# Fitting a minibinder to a helical face of shikimate kinase

A lone lysine supplies the only positive charge on this helical patch of shikimate kinase from Aquificaceae. The rest is mostly amide side chains and small clusters of nonpolar ones, with one glutamate.

Target: MLYNRVFLVGFMCSGKSTVGRELAHTLGWEFVDVDEEIQRQENNTVAGIFQEKGEAYFRNLELQVLTQLSQRNRLVISTGGGLGANPVAMELMKNKGLVVWLDIPFQEFLERCKGDENRPLLKKSLEEIQLIYQKRKEVYREAHLHLDATKDVPSIVKEIVGFLNR

Starting minibinder, 78 residues: MKKEELKKKLKEIIEKEGAKVEFFFFPKSLIGAQLIKDGERGLVYYDIDENKAEYVSTSKELKKVLKKIAEKILKELQ

Folding the sequences together gives this model.
């Protein structure tokens, strides 16, 4: 197998953690979510880190943790929507493993995230959210593999495994 | 070499090439930094165990600078 790491990118609510856990289980690999690892290392929530230390601090932690995880073998890594849309992070991930974009339409994102009021992005106007969505897609498009994440999880995992085995 | 000495030496190498360090990271055997030069960002890091330096940027011009930094890291941080 050419790749020892898989990175999942995509907008929030695209199913990165769900797909990632199932993919790791199927491969016999470990699964790590970058935001969860940040929370563990900081002993704080993402929202708390933003509030107490600011966005720039959080974005620096994202890159630190991503670089750290990129050295581990046999790992599936899910990234937050912002980290996966950071151009430097994307280039790092492409150098270190297979990058998979879990693509959902804007309307599907809205429906899946409906009622999740704990996310800072969802406190913005619909117009602002749509602009962020389009801007982030420009970076996600650089991923090696683009998958329709409206499909069921087993189908998505099967596609990724098929790609890893070629 | 101690973590603080490695950090200082890495900072000196980066700054001599005209870049500014935004932050450092030291997970396990890695010594690294995110840097910025002329509005372009990049990463450089050295793996002590493998004696390898790597760098990442979307900028062709910054990659040339990062290559020089990586070469100096290999000479000076062993």

All structures here are computed, and each gain or loss in binding is a model's judgment of the interface, not a measurement.

The binder lays four strands across the target's helices. Each variant is built on, and compared with, the best design so far, called the incumbent.

## The strands and their flanks

The first variant has asparagine in place of Phe23 and leucine in place of Tyr55. The phenylalanine rests on target Asn60 and Leu63, while the tyrosine grazes target Asn95. The pair comes out behind in the prediction, with no reliable placement on the target. Losing aromatic surface may be the cause, but neither edit is isolated.

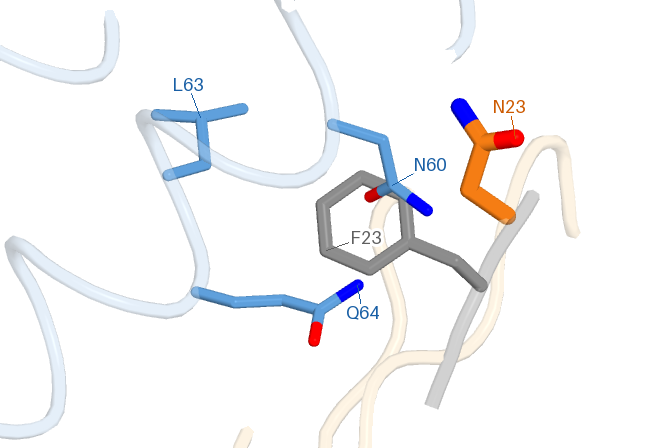
Asparagine (orange) in place of Phe23 (gray), with target Asn60, Leu63 and Gln64 (blue). In every panel, a dashed line is a polar contact in that particular model; some don't hold up in repeat predictions, and the text doesn't count them.

Next comes tryptophan in place of Ser57, a loop residue that brushes target Glu91. The prediction has it about level. The binder sits differently, with the tryptophan against target Gln64, so the large ring seems to offer another arrangement without improving the fit. The starting design stays.

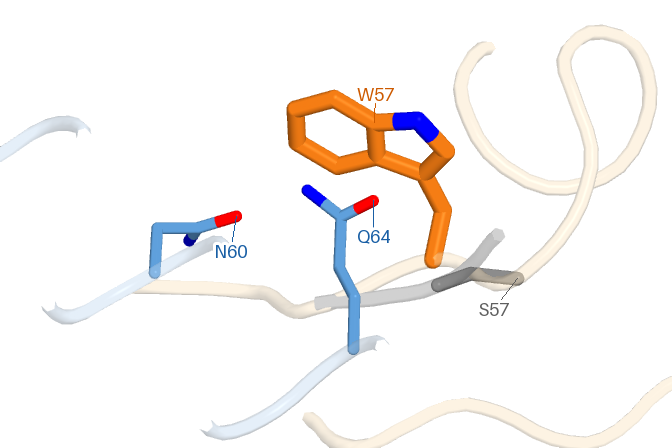
Tryptophan in place of Ser57 near target Asn60 and Gln64, with the old binder laid onto the new pose.

Glutamine in place of Leu30 is paired with leucine in place of Val56. Leu30 meets target Gln71, and Val56 lies on target Glu91 and Leu92. This variant comes out far behind in the prediction and cannot be placed with confidence. Added polarity at one position or crowding at the other could be responsible.

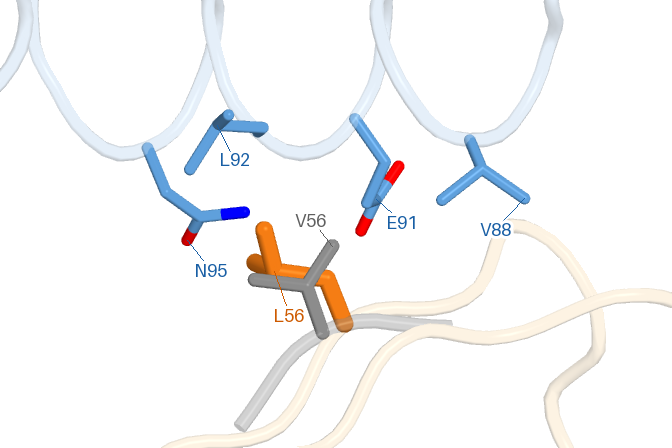
Leucine in place of Val56, with target Val88, Glu91, Leu92 and Asn95.

The first strand then takes serine in place of Phe25, which covers target Gln64 and Thr67, and histidine in place of Pro27, which touches target Gln68. In the prediction, the result is far behind. No dependable complex emerges, perhaps because serine cannot fill the ring's space, though the two effects cannot be separated.

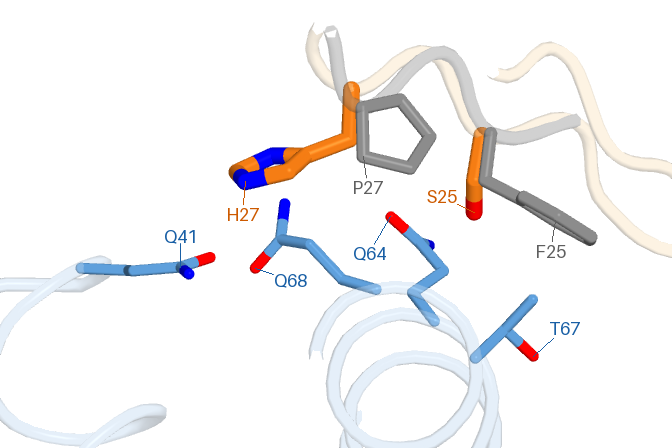
Serine in place of Phe25 and histidine in place of Pro27, laid onto the earlier pose near target Gln64, Thr67 and Gln68.

## The loop after the fourth strand

Proline in place of Thr58 alters a residue that leans on target Pro87. It comes out far ahead in the prediction and becomes the incumbent. The new ring contacts target Pro87, Val88 and Glu91, and binder Val56 now reaches target Asn95. Proline restricts the backbone and presents a nonpolar ring, so it probably steadies the loop against this largely hydrophobic corner.

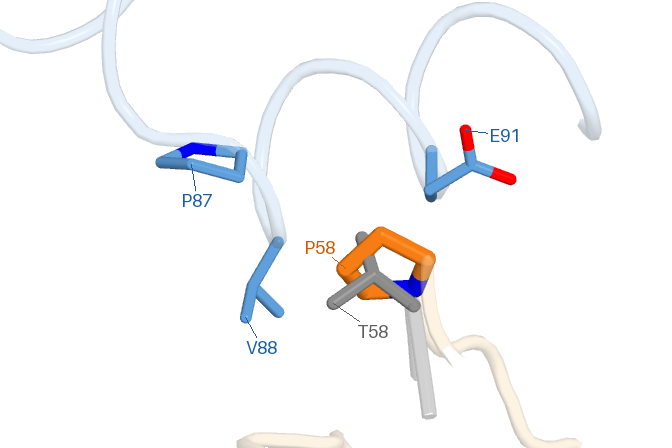
Proline in place of Thr58, with target Pro87, Val88 and Glu91.

With valine in place of Pro58, the ring spanning target Pro87, Val88 and Glu91 gives way to a branched side chain. The prediction puts this far behind. Valine keeps only target Pro87, and binder Val56 loses target Asn95. Since valine behaves much like the similarly shaped threonine, proline's geometry seems to matter more than hydrophobicity alone.

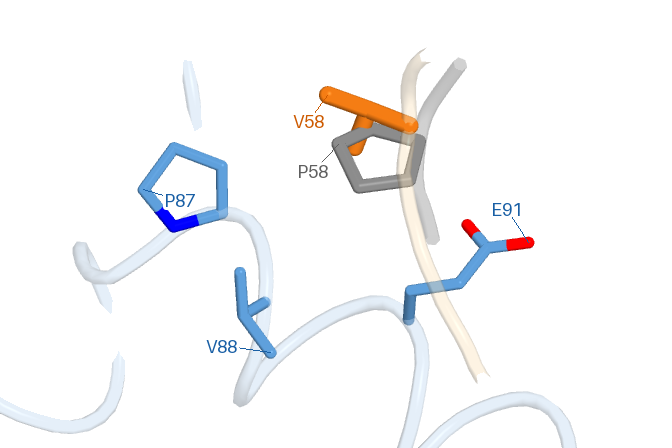
Valine in place of Pro58, with target Pro87, Val88 and Glu91.

## The face of the sheet

On the second strand, arginine in place of Gln34 changes a residue that only skims target Leu63. The variant comes out far behind in the prediction. Arginine makes glancing contact with target Asn60 and Leu63, plausibly bringing a charge near a leucine with no salt bridge in return.

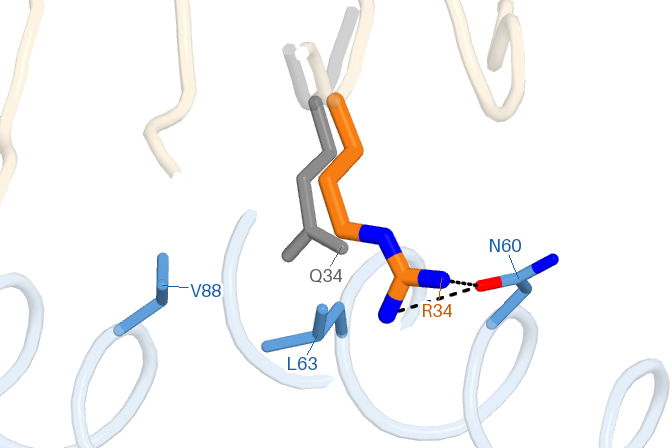
Arginine in place of Gln34, with target Asn60, Leu63 and Val88.

Leucine in place of Phe23 swaps the ring on target Asn60 and Leu63 for an aliphatic group. This comes out behind in the prediction. Only the contact with target Asn60 survives. Leucine may fit less well, although the missing contact need not be the cause.

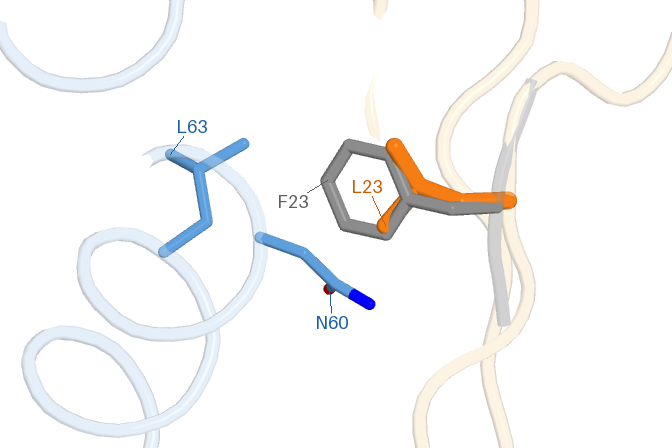
Leucine in place of Phe23, with target Asn60 and Leu63.

Tyrosine in place of Phe25 adds a hydroxyl to the ring over target Gln64 and Thr67. The prediction places it behind the incumbent. Tyrosine holds target Gln64 but leaves Thr67, suggesting that the ring shifts to accommodate its polar tip.

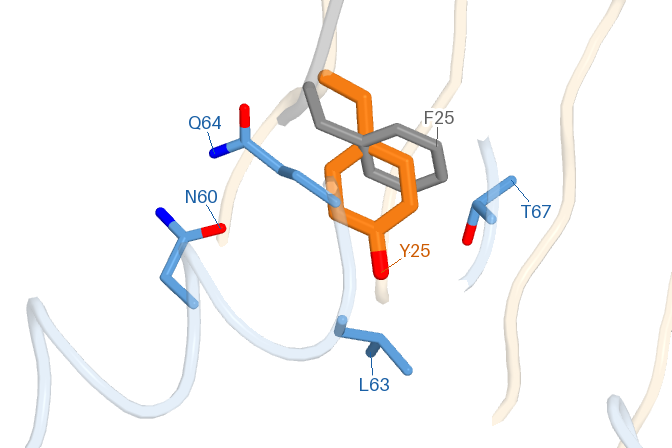
Tyrosine in place of Phe25, with target Asn60, Leu63, Gln64 and Thr67.

The next edit is valine in place of Gly42, a third-strand residue in faint contact with target Val88. It falls far behind in the prediction, and the binder's position becomes uncertain. Glycine may be needed for its small size or backbone freedom, but no contacts confirm this.

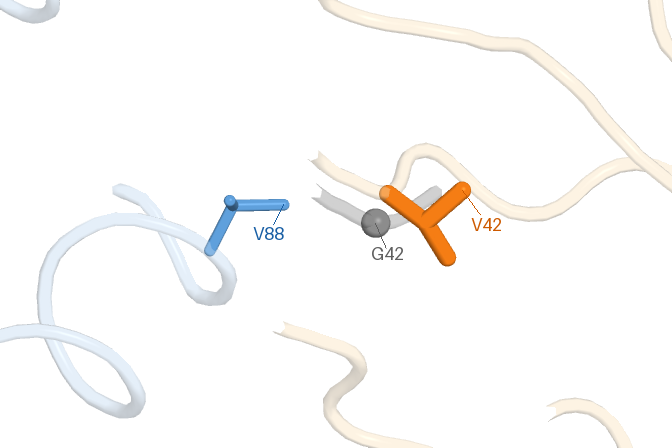
Valine in place of Gly42, with target Val88.

Arginine in place of Phe23 again replaces the ring against target Asn60 and Leu63. In the prediction it comes out far behind. Arginine retains target Asn60, while binder Gln34 moves onto target Leu63. A long, charged side chain probably suits this uncharged spot poorly.

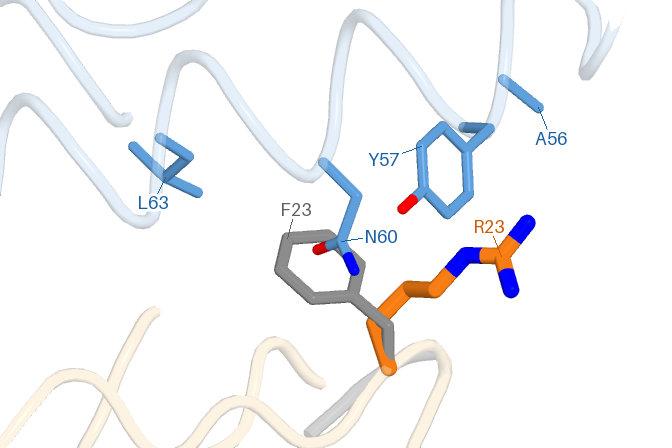
Arginine in place of Phe23, with target Ala56, Tyr57, Asn60 and Leu63.

Another variant combines isoleucine in place of Pro27, which touches target Gln68, with phenylalanine in place of Tyr45, which sits on target Thr67 and Leu92. Together they come out far ahead in the prediction, and both are carried forward. Each position keeps its partners, while binder Leu30 gains target Thr67 and binder Gln34 settles on target Leu63. Isoleucine suits a strand better than proline, and phenylalanine has no hydroxyl to bury beside a leucine. Either change, or both, could seat the sheet more closely.

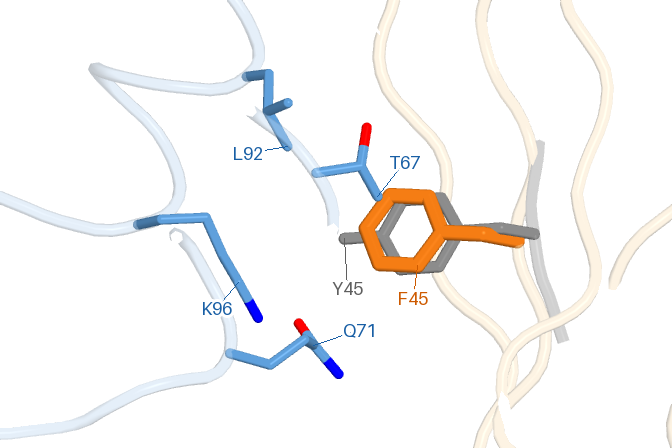
Phenylalanine in place of Tyr45, with target Thr67, Gln71, Leu92 and Lys96.

The third strand now receives tyrosine in place of Arg41 and tryptophan in place of Leu43. In the incumbent, the arginine brushes target Val88 and the leucine rests on target Leu63. The prediction leaves this pair far behind, without a trustworthy docking position. Tryptophan may overfill the leucine's space, though the tyrosine could also contribute.

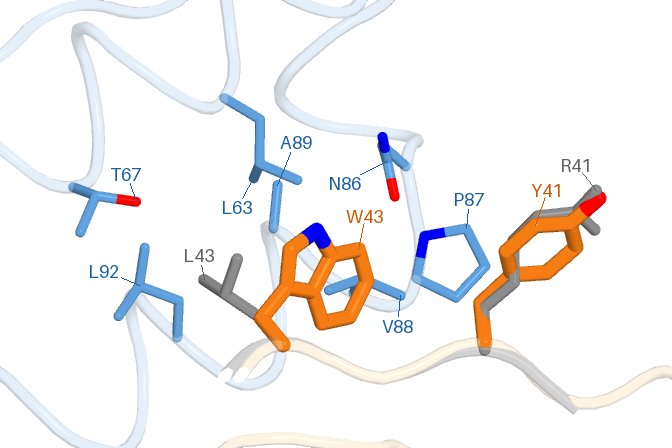
Tryptophan in place of Leu43 and tyrosine in place of Arg41, laid onto the earlier pose near target Leu63, Thr67, Val88 and Leu92.

## The first and fourth strands

Alanine in place of Val56 shortens the side chain against target Glu91, Leu92 and Asn95. This variant comes out ahead in the prediction and takes over as incumbent. Alanine still meets target Glu91 and Leu92, and the backbone of binder Tyr55 now hydrogen-bonds to target Asn95. The smaller group likely lets the strand approach closely enough to reach that amide.

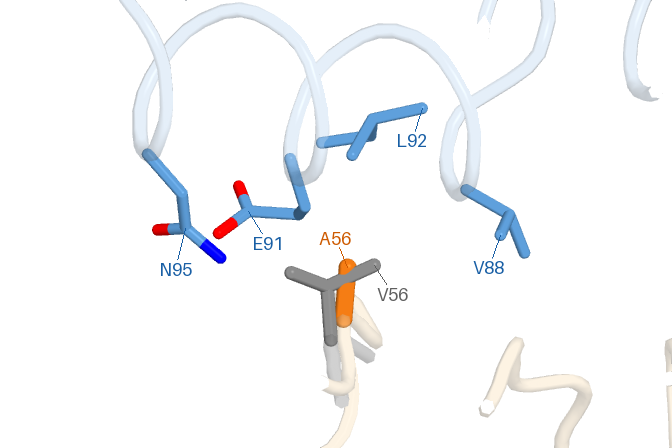
Alanine in place of Val56, with target Val88, Glu91, Leu92 and Asn95.

Lysine in place of Phe23 puts a flexible chain where the ring meets target Asn60 and Leu63. It ends up behind in the prediction. Lysine merely grazes target Asn60 and Gln64, and, like arginine, it suggests that positive charge is unwelcome here.

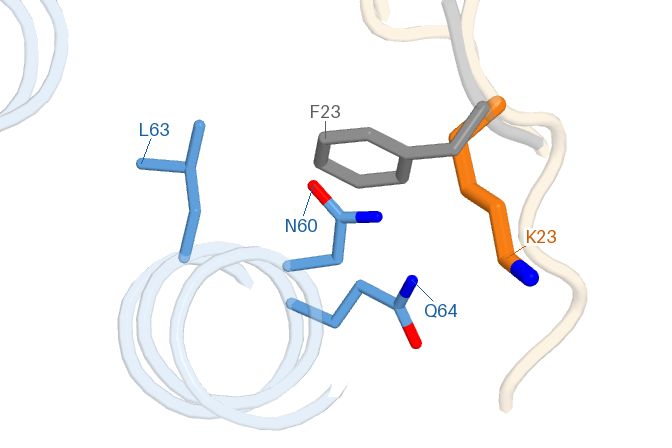
Lysine in place of Phe23, with target Asn60, Leu63 and Gln64.

Histidine in place of Ile27 comes with serine in place of Glu54. The isoleucine lies on target Gln64 and Gln68, and the glutamate forms a salt bridge with target Lys96. The variant comes out about even in the prediction and is not kept. Histidine retains target Gln68 and serine scarcely reaches target Lys96, while binder Phe23 gains target Gln64 and binder Phe45 gains target Lys96. The salt bridge may be worth little, or the new packing may offset its loss.

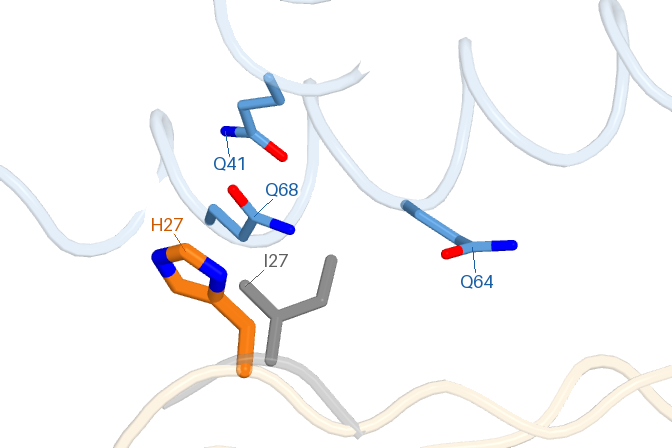
Histidine in place of Ile27, with target Gln41, Gln64 and Gln68.

Just past the first strand, asparagine in place of Lys28 alters a loop residue with no consistent target partner. The prediction is essentially unchanged, and the incumbent stays. Asparagine only brushes target Gln68, as befits a peripheral position.

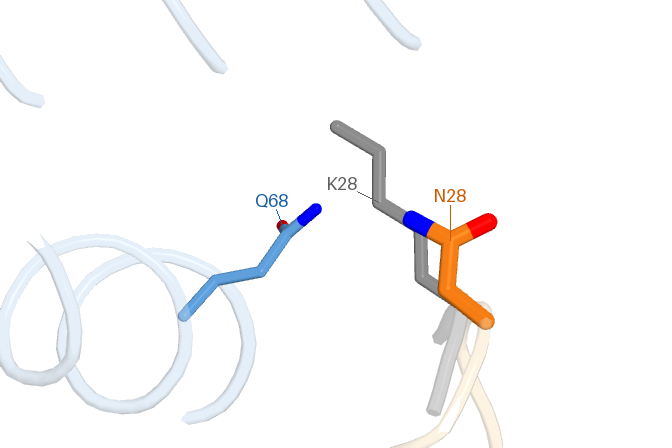
Asparagine in place of Lys28, with target Gln68.

Valine in place of Phe23 exchanges the ring on target Asn60 and Leu63 for a short, branched group. It comes out about level in the prediction, so phenylalanine remains. Valine touches only target Asn60, binder Ile27 loses target Gln64, and binder Lys52 approaches the like charge of target Lys96. These contacts do not explain the tie. Valine's preference for strands may compensate where leucine could not, although the two edits are made on different incumbents.

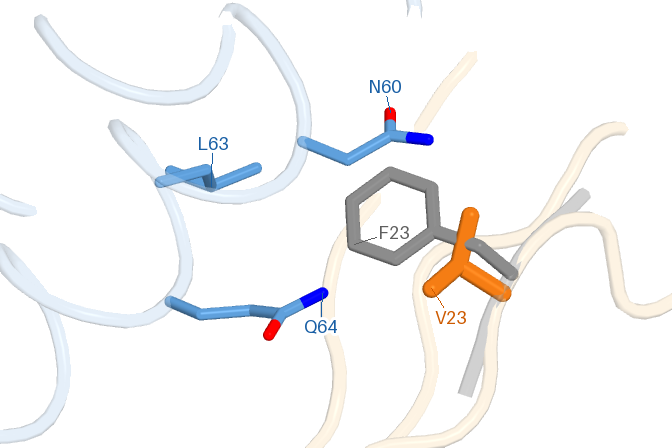
Valine in place of Phe23, with target Asn60, Leu63 and Gln64.

## The whole interface

The best design carries isoleucine in place of Pro27, phenylalanine in place of Tyr45, alanine in place of Val56 and proline in place of Thr58. It comes out far ahead of the start in the prediction, with a confidently modelled interface.

Final design: MKKEELKKKLKEIIEKEGAKVEFFFFIKSLIGAQLIKDGERGLVFYDIDENKAEYASPSKELKKVLKKIAEKILKELQ

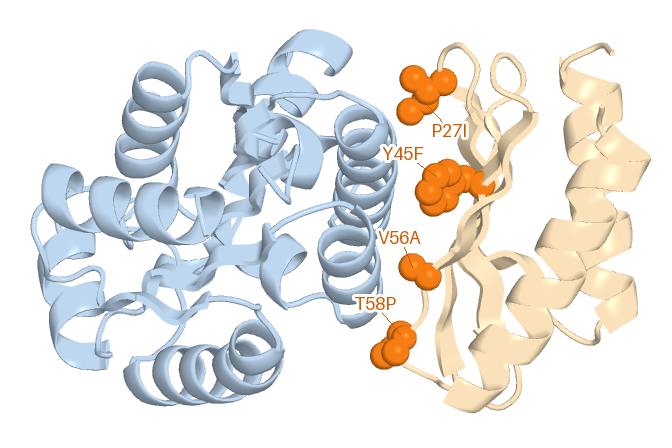
The final complex, with the target pale blue, the binder pale orange and side chains that differ from the start as orange spheres.

The predictions favor a largely nonpolar sheet laid across the target's helices. Binder Leu43 and Phe45 cover target Leu63, Thr67 and Leu92, with Gln34 alongside, while binder Phe25, Ile27 and Leu30 follow target Gln64, Thr67, Gln68 and Gln71. Binder position 23 does best with phenylalanine or valine. The clearest single preferences are a rigid proline at binder position 58, against target Pro87, Val88 and Glu91, and a small alanine at 56, accompanied by a backbone hydrogen bond to target Asn95. The salt bridge from binder Glu54 to target Lys96 appears replaceable.

The predictions disfavor positive charge at binder positions 23 and 34, leucine at 23, a hydroxyl on the ring at 25, and valine at 42 or 58. Paired edits also warn, less specifically, against polar replacements at 25 and 30 and extra bulk at 43 and 56.